The target is the nonstructural protein of a Microvirus, and the binder is an antibody Fv made of a heavy chain (HC) and a light chain (LC). The site poses a mixed chemical problem. One part is a polar loop, Thr67 to Pro71, with the acidic Asp68 at its center and a strand, Ser72 to Thr76, running on from it. The other is a more greasy patch, where Ile29 and Leu80 sit near Ser83 on helices, flanked by His24, Asp25 and the basic Arg30. A binder has to satisfy charge and polar backbone on one side and cover hydrophobic surface on the other.

Target sequence: MKKLYAIIDTASTLIIGGVHVFAHDAAAIRFFGDLVGDPQTMMGRHPNDHNLLALASLDEETGELLTDGCPSVVVTGAALKASQQQAQEQAERSNG

Starting design: VH: DVHLQESGPGLVKPSQSLSLTCYVTGYSITSNALWTWIRQFPGNKLEWMGYISYKGIVRYNPSLKNRISITRDTSKNQFFLKLNSVTAEDTASYYCAAFIQTPQEPKVYWGQGTTLTVSS VL: QIVLTQSPAIMSASPGEKVTLTCSASSTDVDLTVYWYQQKPGSSPKLWIYSTFILASGVPARFSGSGSGTSYSLTISSLEAEDGASYFCHQKENFVWTFGGGTKLEIK

In silico complex, binder last:
């Protein structure tokens, strides 16, 4: 089973870039988190304007797409950025 | 504000069916959520039983697949659990819950739970 | 179906101590997304941590989540008396949800 993901621009409600395929949400979140943490990307400069969507699951044996109805937000850029900042602050306190 | 409340018989005899209703207020069951049944056994273990999505798609725990039915009535804003052929092992507290993905974060709203005892 | 195992079932610690609760997954080729719930006696569970490491709204900053592969953790950096509760891990892979058996954290 693979899953299909996309990044949505929340202002336009349009998917930007391509559809991404990962085995599970954790891989997709790591991918999106690397973008949110990179100031050279649109997601890194504007995390509040981008969300990670799960579009469907793909049954690799049959080719069937499976959903619960519509795409769902896996995590928002805002929540990921806040979590990254909190982890940074905790690491700094541990080193101080 | 989303509120969920379970209602059911409290006591069921072995081999009969249990039926529970979840009353939902403050949110339409046709809005983006998974309308879920979870039970908690004596000893605190949690078991996911299944859900009906806001689009009417149903998913069941494979261990219950032959005994369980989850349905809804969108005009009453309610969803239901039916579990057939109950035994003493089905004695538990039964929760309905809404798993909602908001634009900001996931939210989970639980009912207060209702205890169901299976006894002769 | 992915089995989540939480050990120990009961743990005790004093205010101010660092506490780490663990959740072990049955063998899988991929990382999970793990959710944590806090449940106090007489109450329904509350979502505490989602997406393995993101705190739900209202959760104190002393909590953190981590993990990959088959090993996941909830850590409390400095225990407070109000943190005494049962904690459950949860996963949703492949449309089949499972919960860990829970760890009851008791305050000394």
């Amino acid at each position: 089973m693979k899953k299909l993901y996309a990044i949505i621009d929340t202002a336009s409600t349009l998917i930007i870039g391509g559809v991404h395929v990962f085995a599970h949400d954790a891989a997709a979140i790591r991918f999106f988190g690397d973008l949110v943490g990179d100031p050279q990307t649109m997601m890194g400069r504007h995390p509040n304007d981008h969300n990670l969507l799960a579009l469907a699951s793909l049954d690799e044996e049959t080719g069937e797409l499976l959903t619960d109805g519509c795409p769902s937000v896996v995590v928002t850029g805002a929540a990921l950025k806040a979590s990254q900042q909190q982890a940074q602050e905790q690491a700094e306190r541990s080193n101080g | 504000d989303v509120h969920l409340q379970e209602s059911g018989p409290g006591l069921v005899k072995p081999s009969q069916s249990l039926s529970l209703t979840c009353y939902v207020t403050g949110y339409s069951i046709t809005s983006n959520a998974l309308w879920t049944w979870i039970r908690q056994f004596p000893g605190n273990k949690l078991e996911w039983m299944g859900y009906i999505s806001y689009k009417g798609i149903v998913r069941y725990n494979p261990s219950l697949k032959n005994r369980i039915s989850i349905t809804r009535d969108t005009s009453k804003n309610q969803f239901f659990l039916k579990l057939n052929s109950v035994t003493a092992e089905d004695t538990a507290s039964y929760y309905c819950a809404a798993f909602i993905q908001t634009p900001q974060e996931p939210k989970v709203y639980w009912g207060q739970g209702t205890t169901l005892t299976v006894s002769s | 179906q992915i089995v989540l195992t939480q050990s120990p079932a009961i743990m005790s610690a004093s205010p101010g101590e660092k506490v780490t609760l663990t959740c072990s997954a049955s063998s899988t080729d991929v990382d999970l997304t793990v959710y944590w719930y806090q449940q106090k006696p007489g109450s329904s569970p509350k979502l505490w941590i989602y997406s393995t490491f993101i705190l739900a709204s209202g959760v104190p900053a002393r909590f953190s989540g981590s993990g990959s592969g088959t090993s996941y953790s909830l850590t409390i950096s400095s225990l407070e008396a109000e943190d005494g509760a049962s904690y459950f891990c949860h996963q949703k892979e492949n449309f089949v949800w499972t919960f860990g058996g829970g760890t009851k954290l008791e305050i000394k």

In the starting design, HC faced mainly the Asp68 loop and LC mainly the helices, although LC Phe95 also reached Asp68. Residues are numbered sequentially along each chain, not by an antibody scheme. All structures and binding effects described here were computed, not measured in a laboratory. Each mutant was compared with the baseline, the best design up to that point.

## Mutant 1

The edit was HC threonine 102 to asparagine, in CDR-H3. Thr102 had no steady contact with the target.

The mutant was predicted to stabilize the complex and became the baseline. Asn102 only grazed target Val73, while LC Thr33, which was not edited, now lay against target Asp25 and Ala26. These small changes do not clearly explain the gain.

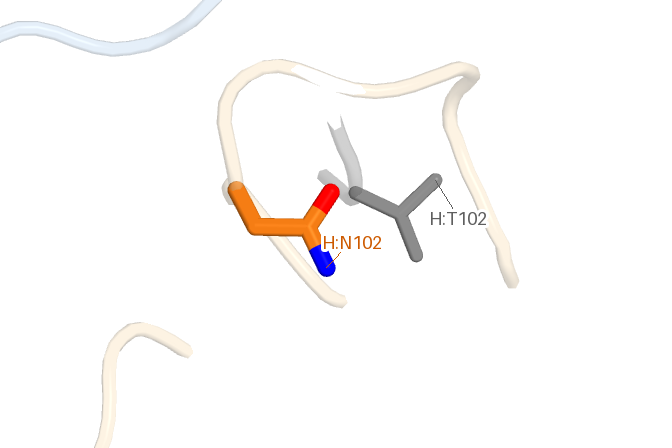
HC threonine 102 to asparagine, with the old side chain in gray and the new one in orange; no target residue (blue) is close enough to be drawn. In every panel, a dashed line is a polar contact in that particular model; the text counts only contacts that most of the models share.

## Mutant 2

Three HC edits came together: leucine 34 to glutamate, tyrosine 51 to tryptophan and serine 53 to methionine. All three old residues met target Asp68. Leu34 and Tyr51 lay against it, Tyr51 also hydrogen-bonded to it, and the Ser53 side chain hydrogen-bonded to its backbone.

Predicted affinity fell sharply, and the baseline was kept. The model gave no dependable placement of the binder, so no new contacts can be read. Glu34 would probably have brought negative charge towards Asp68, but the three edits cannot be separated.

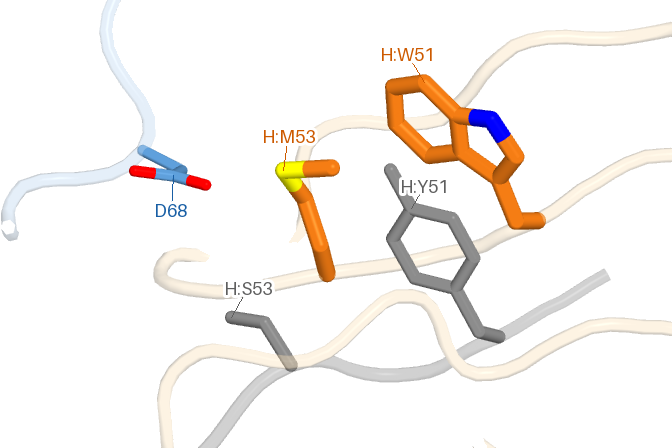
HC serine 53 to methionine and tyrosine 51 to tryptophan, beside target Asp68.

## Mutant 3

The edit was HC glutamine 101 to leucine, in CDR-H3. Gln101 rested against target Ser72.

This single edit was computed to be strongly unfavorable, and the baseline stayed in place. Leu101 made only slight contact with target Pro71, Ser72 and Val73. Leucine cannot replace the polar side chain of glutamine, which may have mattered in this setting.

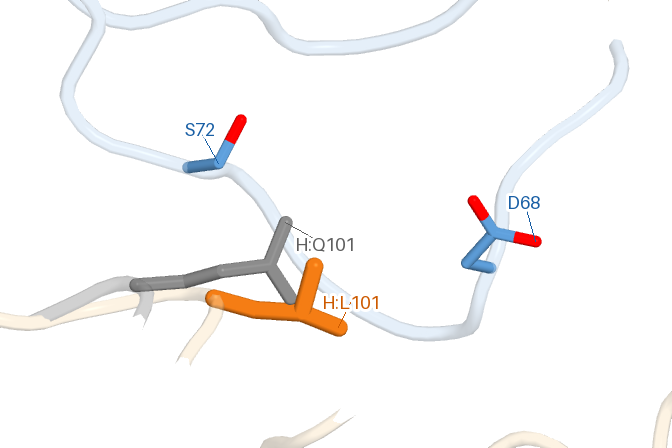
HC glutamine 101 to leucine, near target Asp68 and Ser72.

## Mutant 4

The edit was LC serine 51 to arginine, in CDR-L2. Ser51 was a small residue lightly touching target Ile29 and Val74.

The mutant scored far below the baseline in predicted binding and was dropped. No reliable arrangement of the complex emerged. A likely reason is that a long, charged side chain suited neither the space nor the nonpolar neighbors that serine had met.

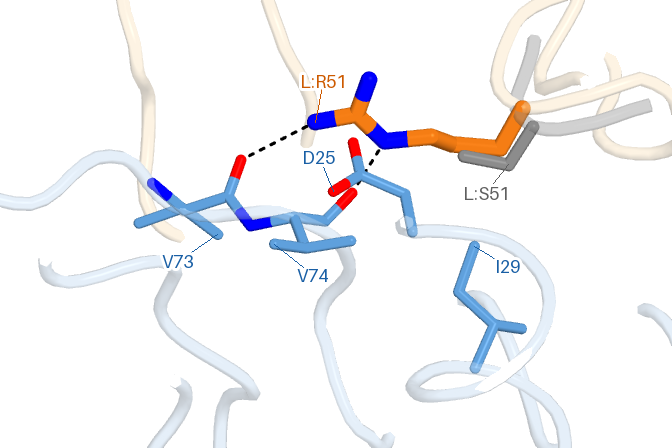
LC serine 51 to arginine, near target Asp25, Ile29, Val73 and Val74.

## Mutant 5

Two HC edits were made: glutamine 101 to histidine and proline 103 to glutamate. Gln101 lay against target Ser72, and the backbone of Pro103 hydrogen-bonded to target Asn51.

Predicted affinity was essentially unchanged, so the baseline was not replaced. His101 kept the Ser72 contact and added a backbone-to-backbone hydrogen bond with target Val73. Glu103 kept the bond to Asn51, as might be expected of a contact made by the backbone.

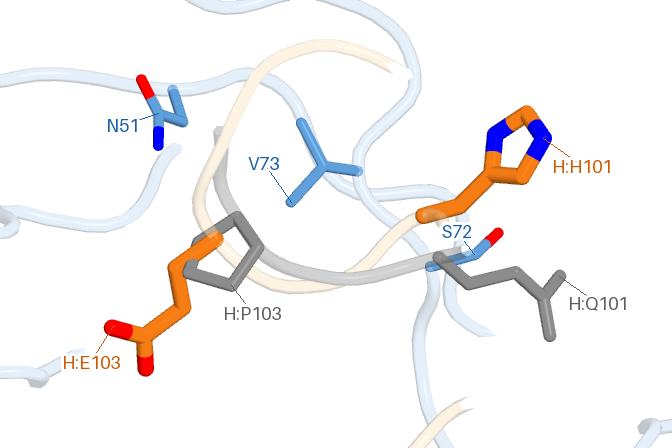
HC glutamine 101 to histidine and proline 103 to glutamate, near target Asn51, Ser72 and Val73.

## Mutant 6

Three HC edits were combined: tyrosine 54 to asparagine, isoleucine 100 to proline and glutamine 101 to leucine. Tyr54 covered target Cys70, Ile100 had no steady contact, and Gln101 lay against target Ser72.

The trio was predicted to stabilize the complex and was carried forward as the baseline. Leu101 now held Ser72 and formed a backbone-to-backbone hydrogen bond with target Val73. Asn54 only brushed Cys70, which HC Lys55 came to cover, and Pro100 stayed clear of the target. Leu101 had done badly alone, so its companions evidently changed its effect, but which of them mattered is unresolved.

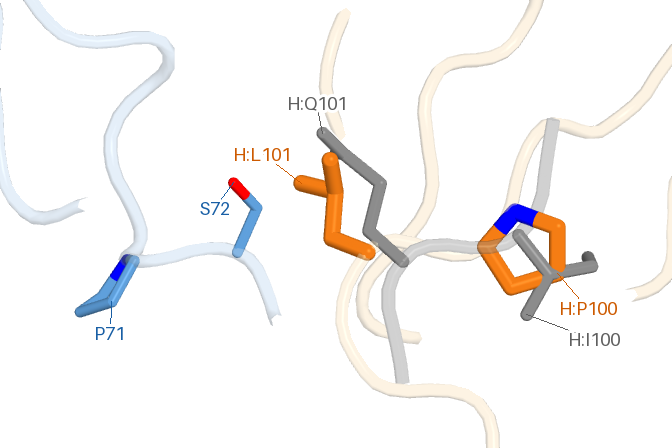
HC glutamine 101 to leucine and isoleucine 100 to proline, near target Pro71 and Ser72.

## Mutant 7

The edit was HC asparagine 32 to aspartate, in CDR-H1. Asn32 lay against target Cys70.

The change was computed to be neutral, and the baseline remained. Asp32 touched Cys70 only lightly, and HC Lys55 lost its contact there. These contacts seem to have carried little weight in the prediction.

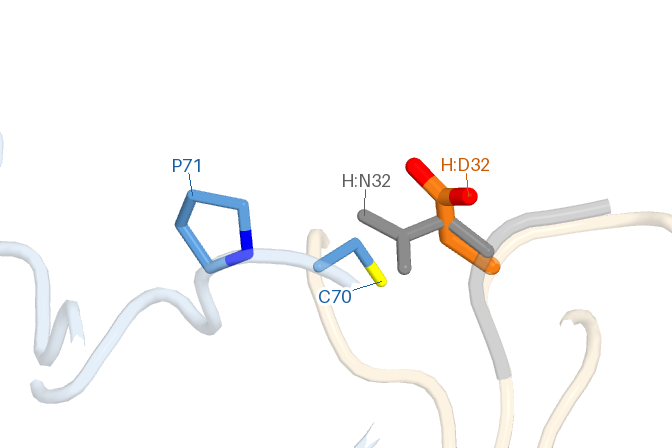
HC asparagine 32 to aspartate, near target Cys70 and Pro71.

## Mutant 8

The edits were HC serine 53 to valine, LC leucine 32 to alanine and LC leucine 55 to histidine. The Ser53 side chain hydrogen-bonded to the backbone of target Asp68 and lay against that residue. LC Leu32 and Leu55 made only slight contact, with target Ala26 and Gln86 respectively.

The mutant scored about level with the baseline in predicted affinity and was not adopted. Val53 stayed against Asp68 but, having no polar group, lost the hydrogen bond. HC Leu101 reached target Cys70 as HC Lys55 left it. LC Ala32 and His55 still made only light contacts.

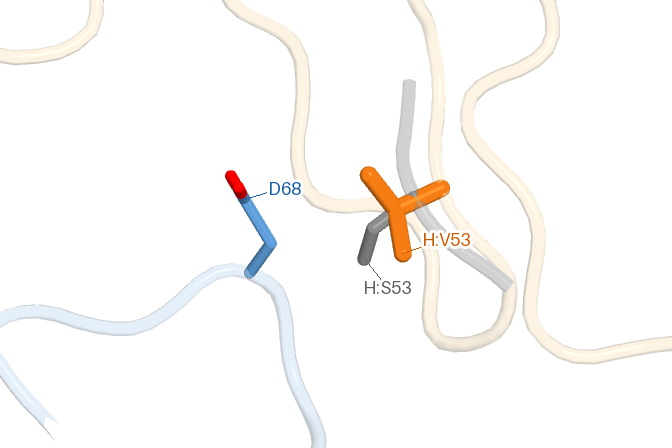
HC serine 53 to valine, beside target Asp68.

## Mutant 9

The edits were HC serine 53 to threonine and LC threonine 33 to valine. Ser53 held target Asp68 as before, and LC Thr33 lightly touched target Asp25, Ala26 and Ile29.

The pair was predicted to destabilize the complex, and the baseline stood. Thr53 kept its packing against Asp68 but not the hydrogen bond, perhaps because its extra bulk shifted the hydroxyl. Val33 sat more firmly against Asp25 and Ala26. The loss cannot be assigned to either edit.

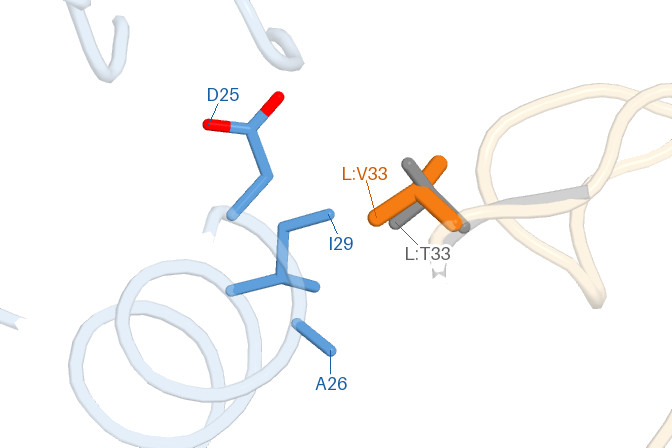
LC threonine 33 to valine, near target Asp25, Ala26 and Ile29.

## Mutant 10

The edits were HC leucine 34 to aspartate, HC proline 103 to asparagine and LC serine 51 to aspartate. Leu34 lay against target Asp68, Pro103 grazed target Val73, and LC Ser51 lightly met target Ile29 and Val74.

The trio was computed to be strongly unfavorable, leaving the baseline as it was. The complex could not be placed with confidence. Repulsion between Asp34 and Asp68 is one plausible contribution among three edits.

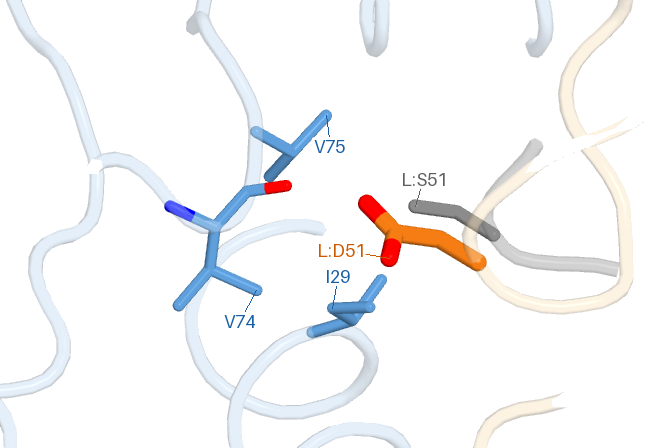
LC serine 51 to aspartate, near target Ile29, Val74 and Val75.

## Mutant 11

The edits were HC lysine 55 to arginine, HC leucine 101 to tryptophan and LC glutamate 93 to histidine. Lys55 covered target Gly69 and Cys70. Leu101 held Ser72 and the backbone of Val73. LC Glu93 hydrogen-bonded to target His24.

Predicted affinity dropped by a large margin, and the baseline was retained. Trp101 moved to target Ile8, Leu53 and Pro71, Arg55 kept only Gly69, and LC His93 had no steady contact. The salt bridge between HC Arg59 and target Asp68 also disappeared. Tryptophan's bulk probably disturbed the loop region, though the other edits may have contributed.

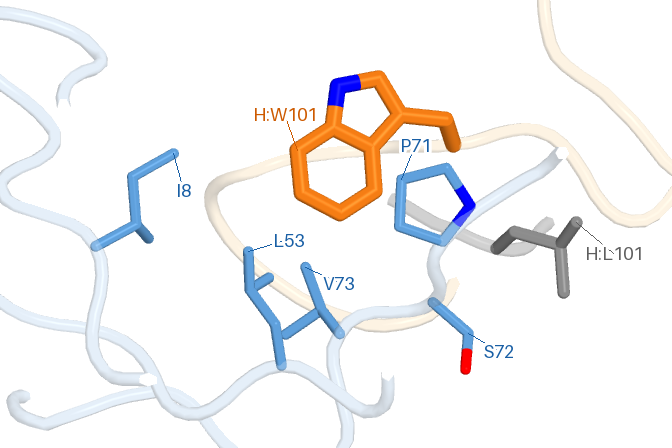
HC leucine 101 to tryptophan, near target Ile8, Leu53, Pro71, Ser72 and Val73.

## Mutant 12

The edits were HC serine 53 to valine, LC isoleucine 54 to proline and LC phenylalanine 95 to tyrosine. Ser53 held target Asp68, LC Ile54 touched target Val75 and Ser83 lightly, and LC Phe95 lay against target Ser57, Leu66 and Asp68.

The mutant scored far below the baseline in predicted binding and was set aside. LC Tyr95 kept all of Phe95's contacts and added hydrogen bonds to Ser57 and the backbone of Leu66. LC Pro54 moved to target Ala79, and LC Phe53 lost Leu80. The contacts gained do not explain so large a loss.

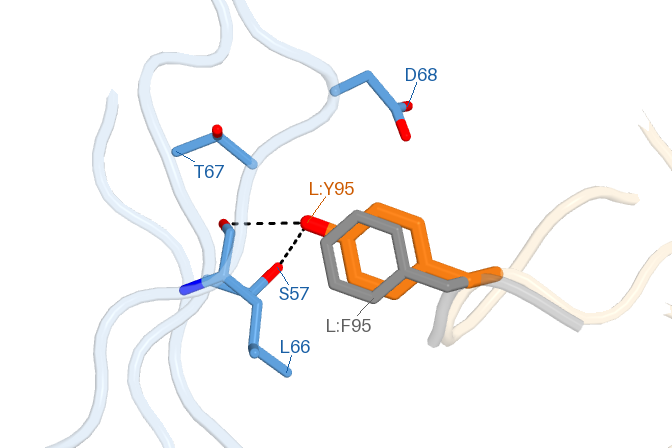
LC phenylalanine 95 to tyrosine, near target Ser57, Leu66, Thr67 and Asp68.

## Mutant 13

Three LC edits were made: aspartate 31 to arginine, phenylalanine 53 to aspartate and phenylalanine 95 to isoleucine. Asp31 lightly touched target His24, Ala26 and Arg30. Phe53 covered target Ile29, Leu80 and Ser83, and Phe95 covered Ser57, Leu66 and Asp68.

This combination was predicted to destabilize the complex severely, and the baseline did not change. No trustworthy pose was obtained. The edits put positive charge near Arg30 and negative charge in a greasy patch, either of which could plausibly have hurt.

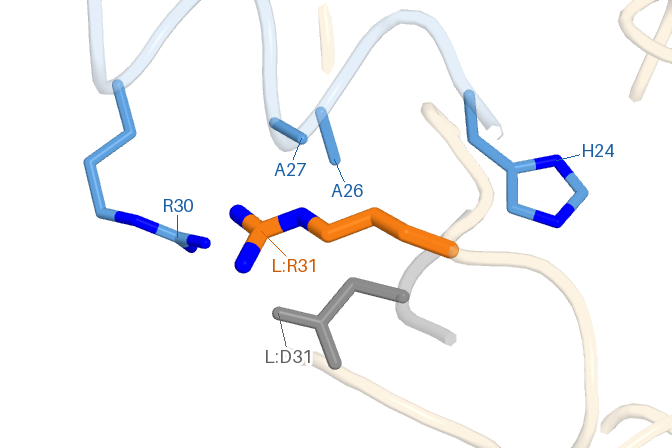
LC aspartate 31 to arginine, laid onto the earlier design's pose, near target His24, Ala26, Ala27 and Arg30.

## Mutant 14

Two LC edits in CDR-L1 were paired: leucine 32 to phenylalanine and threonine 33 to valine. Leu32 grazed target Ala26, and Thr33 lightly touched target Asp25, Ala26 and Ile29.

The pair was computed to be favorable and became the baseline. Phe32 made slight contact with His24 as well as Ala26, and Val33 settled against Asp25 and Ala26. Larger nonpolar surface beside Ala26 may have helped, but the two edits were not separated.

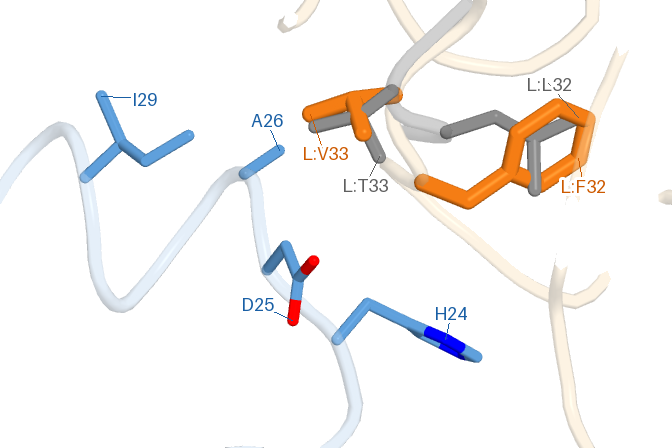
LC threonine 33 to valine and leucine 32 to phenylalanine, near target His24, Asp25, Ala26 and Ile29.

## Mutant 15

Two HC edits were made: tyrosine 51 to asparagine and leucine 101 to lysine. Tyr51 lay against and hydrogen-bonded to target Asp68, while Leu101 held target Ser72 and the backbone of Val73.

Predicted affinity fell, and the baseline was kept. Lys101 retained Leu101's contacts and gained a salt bridge to Asp68 and a hydrogen bond to the backbone of Cys70. Asn51, however, had no steady contact, HC Ser53 no longer lay against Asp68, and HC Arg59 lost its salt bridge. The new charge pair apparently did not repay what was lost around Asp68.

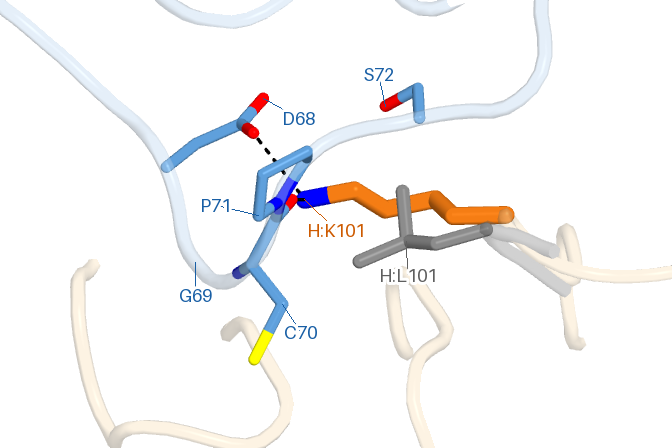
HC leucine 101 to lysine, near target Asp68, Gly69, Cys70, Pro71 and Ser72.

## Mutant 16

HC asparagine 32 to aspartate was tried again, now on the newer baseline. Asn32 lightly touched target Cys70 and Pro71.

The edit again left predicted affinity about where it was, and it was not carried forward. Asp32 touched only Cys70, and HC Asn102 came to rest against target Val73. So slight a contact probably had little to lose.

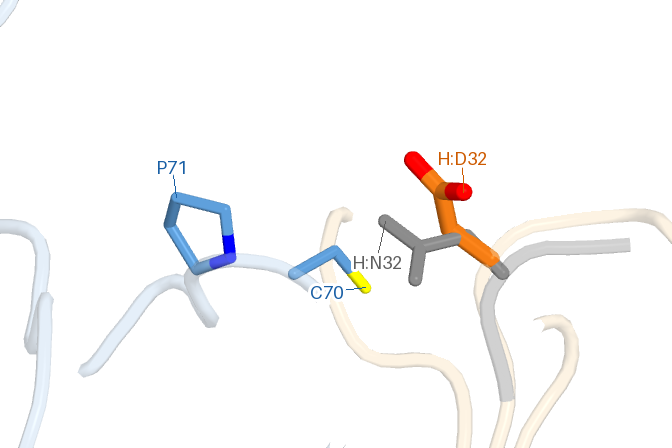
HC asparagine 32 to aspartate, near target Cys70 and Pro71.

## Mutant 17

The edits were HC leucine 34 to phenylalanine, HC leucine 101 to valine and LC phenylalanine 32 to leucine. Leu34 lay against target Asp68, Leu101 held Ser72 and the backbone of Val73, and LC Phe32 lightly touched His24 and Ala26.

The mutant scored far below the baseline in predicted affinity and was rejected. HC Phe34 still met Asp68, but HC Ser53 no longer lay against it. Val101 kept Ser72 and lost the backbone bond to Val73, while LC Leu32 touched only Ala26. Phenylalanine's extra size may have disturbed the Asp68 contacts, but the edits were not isolated.

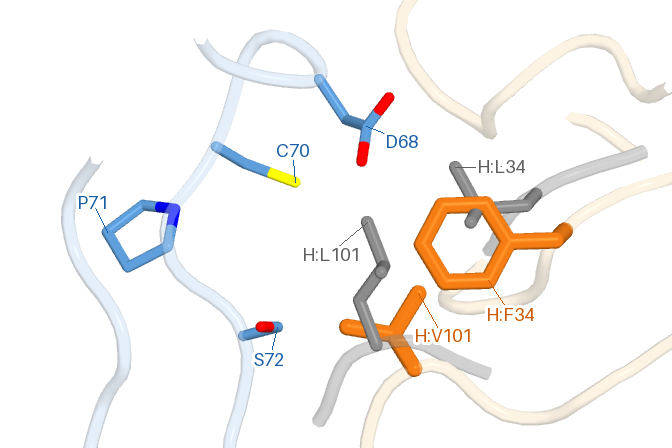
HC leucine 101 to valine and leucine 34 to phenylalanine, near target Asp68, Cys70, Pro71 and Ser72.

## The best design

The best design was mutant 14, predicted to bind far better than the start. It carried HC Asn54, Pro100, Leu101 and Asn102, with LC Phe32 and Val33.

Final design: VH: DVHLQESGPGLVKPSQSLSLTCYVTGYSITSNALWTWIRQFPGNKLEWMGYISNKGIVRYNPSLKNRISITRDTSKNQFFLKLNSVTAEDTASYYCAAFPLNPQEPKVYWGQGTTLTVSS VL: QIVLTQSPAIMSASPGEKVTLTCSASSTDVDFVVYWYQQKPGSSPKLWIYSTFILASGVPARFSGSGSGTSYSLTISSLEAEDGASYFCHQKENFVWTFGGGTKLEIK

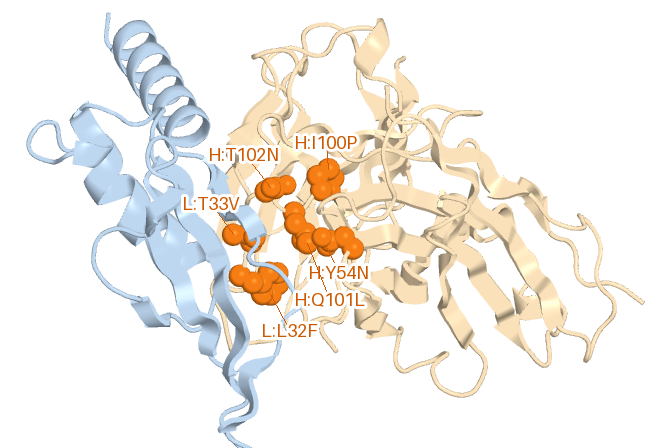
The whole final complex, with the target in pale blue, the binder in pale orange and the side chains that differ from the start as orange spheres.

## What this target wants from a binder

The predictions favored a cluster of HC residues around target Asp68: nonpolar Leu34 and Ile57, Tyr51 and Ser53 for hydrogen bonding, and basic Arg59 for a salt bridge. Ile57 and Arg59 were never edited. Acidic residues at HC 34 appeared only in mutants that fared far worse, so they are best avoided, though other edits were always present. At HC 53, serine was the safest choice; valine was tolerated in one combination but not in another.

At HC 101, the predictions favored leucine only in the right company. It reached Ser72 and the backbone of Val73 in the best design, yet failed as a lone edit in an earlier one. Tryptophan, lysine and valine there all belonged to losing combinations.

On LC, the predictions favored aromatic Phe53 over Ile29 and Leu80, Phe95 over Ser57, Leu66 and Asp68, and acidic Asp31 near Arg30. Replacements at these positions appeared only in losing combinations. LC 51 should stay small and uncharged: arginine alone was strongly unfavorable, and aspartate failed in company. Phe32 and Val33 did well together, but Val33 also appeared in a losing pair, so its own value is unsettled.

HC 32 accepted asparagine or aspartate almost equally. Finally, added contacts were no guarantee: LC Tyr95 and HC Lys101 both gained hydrogen bonds in mutants predicted to bind less well. For this target, the predictions favor preserving the Asp68 cluster and the greasy LC contacts before seeking new ones.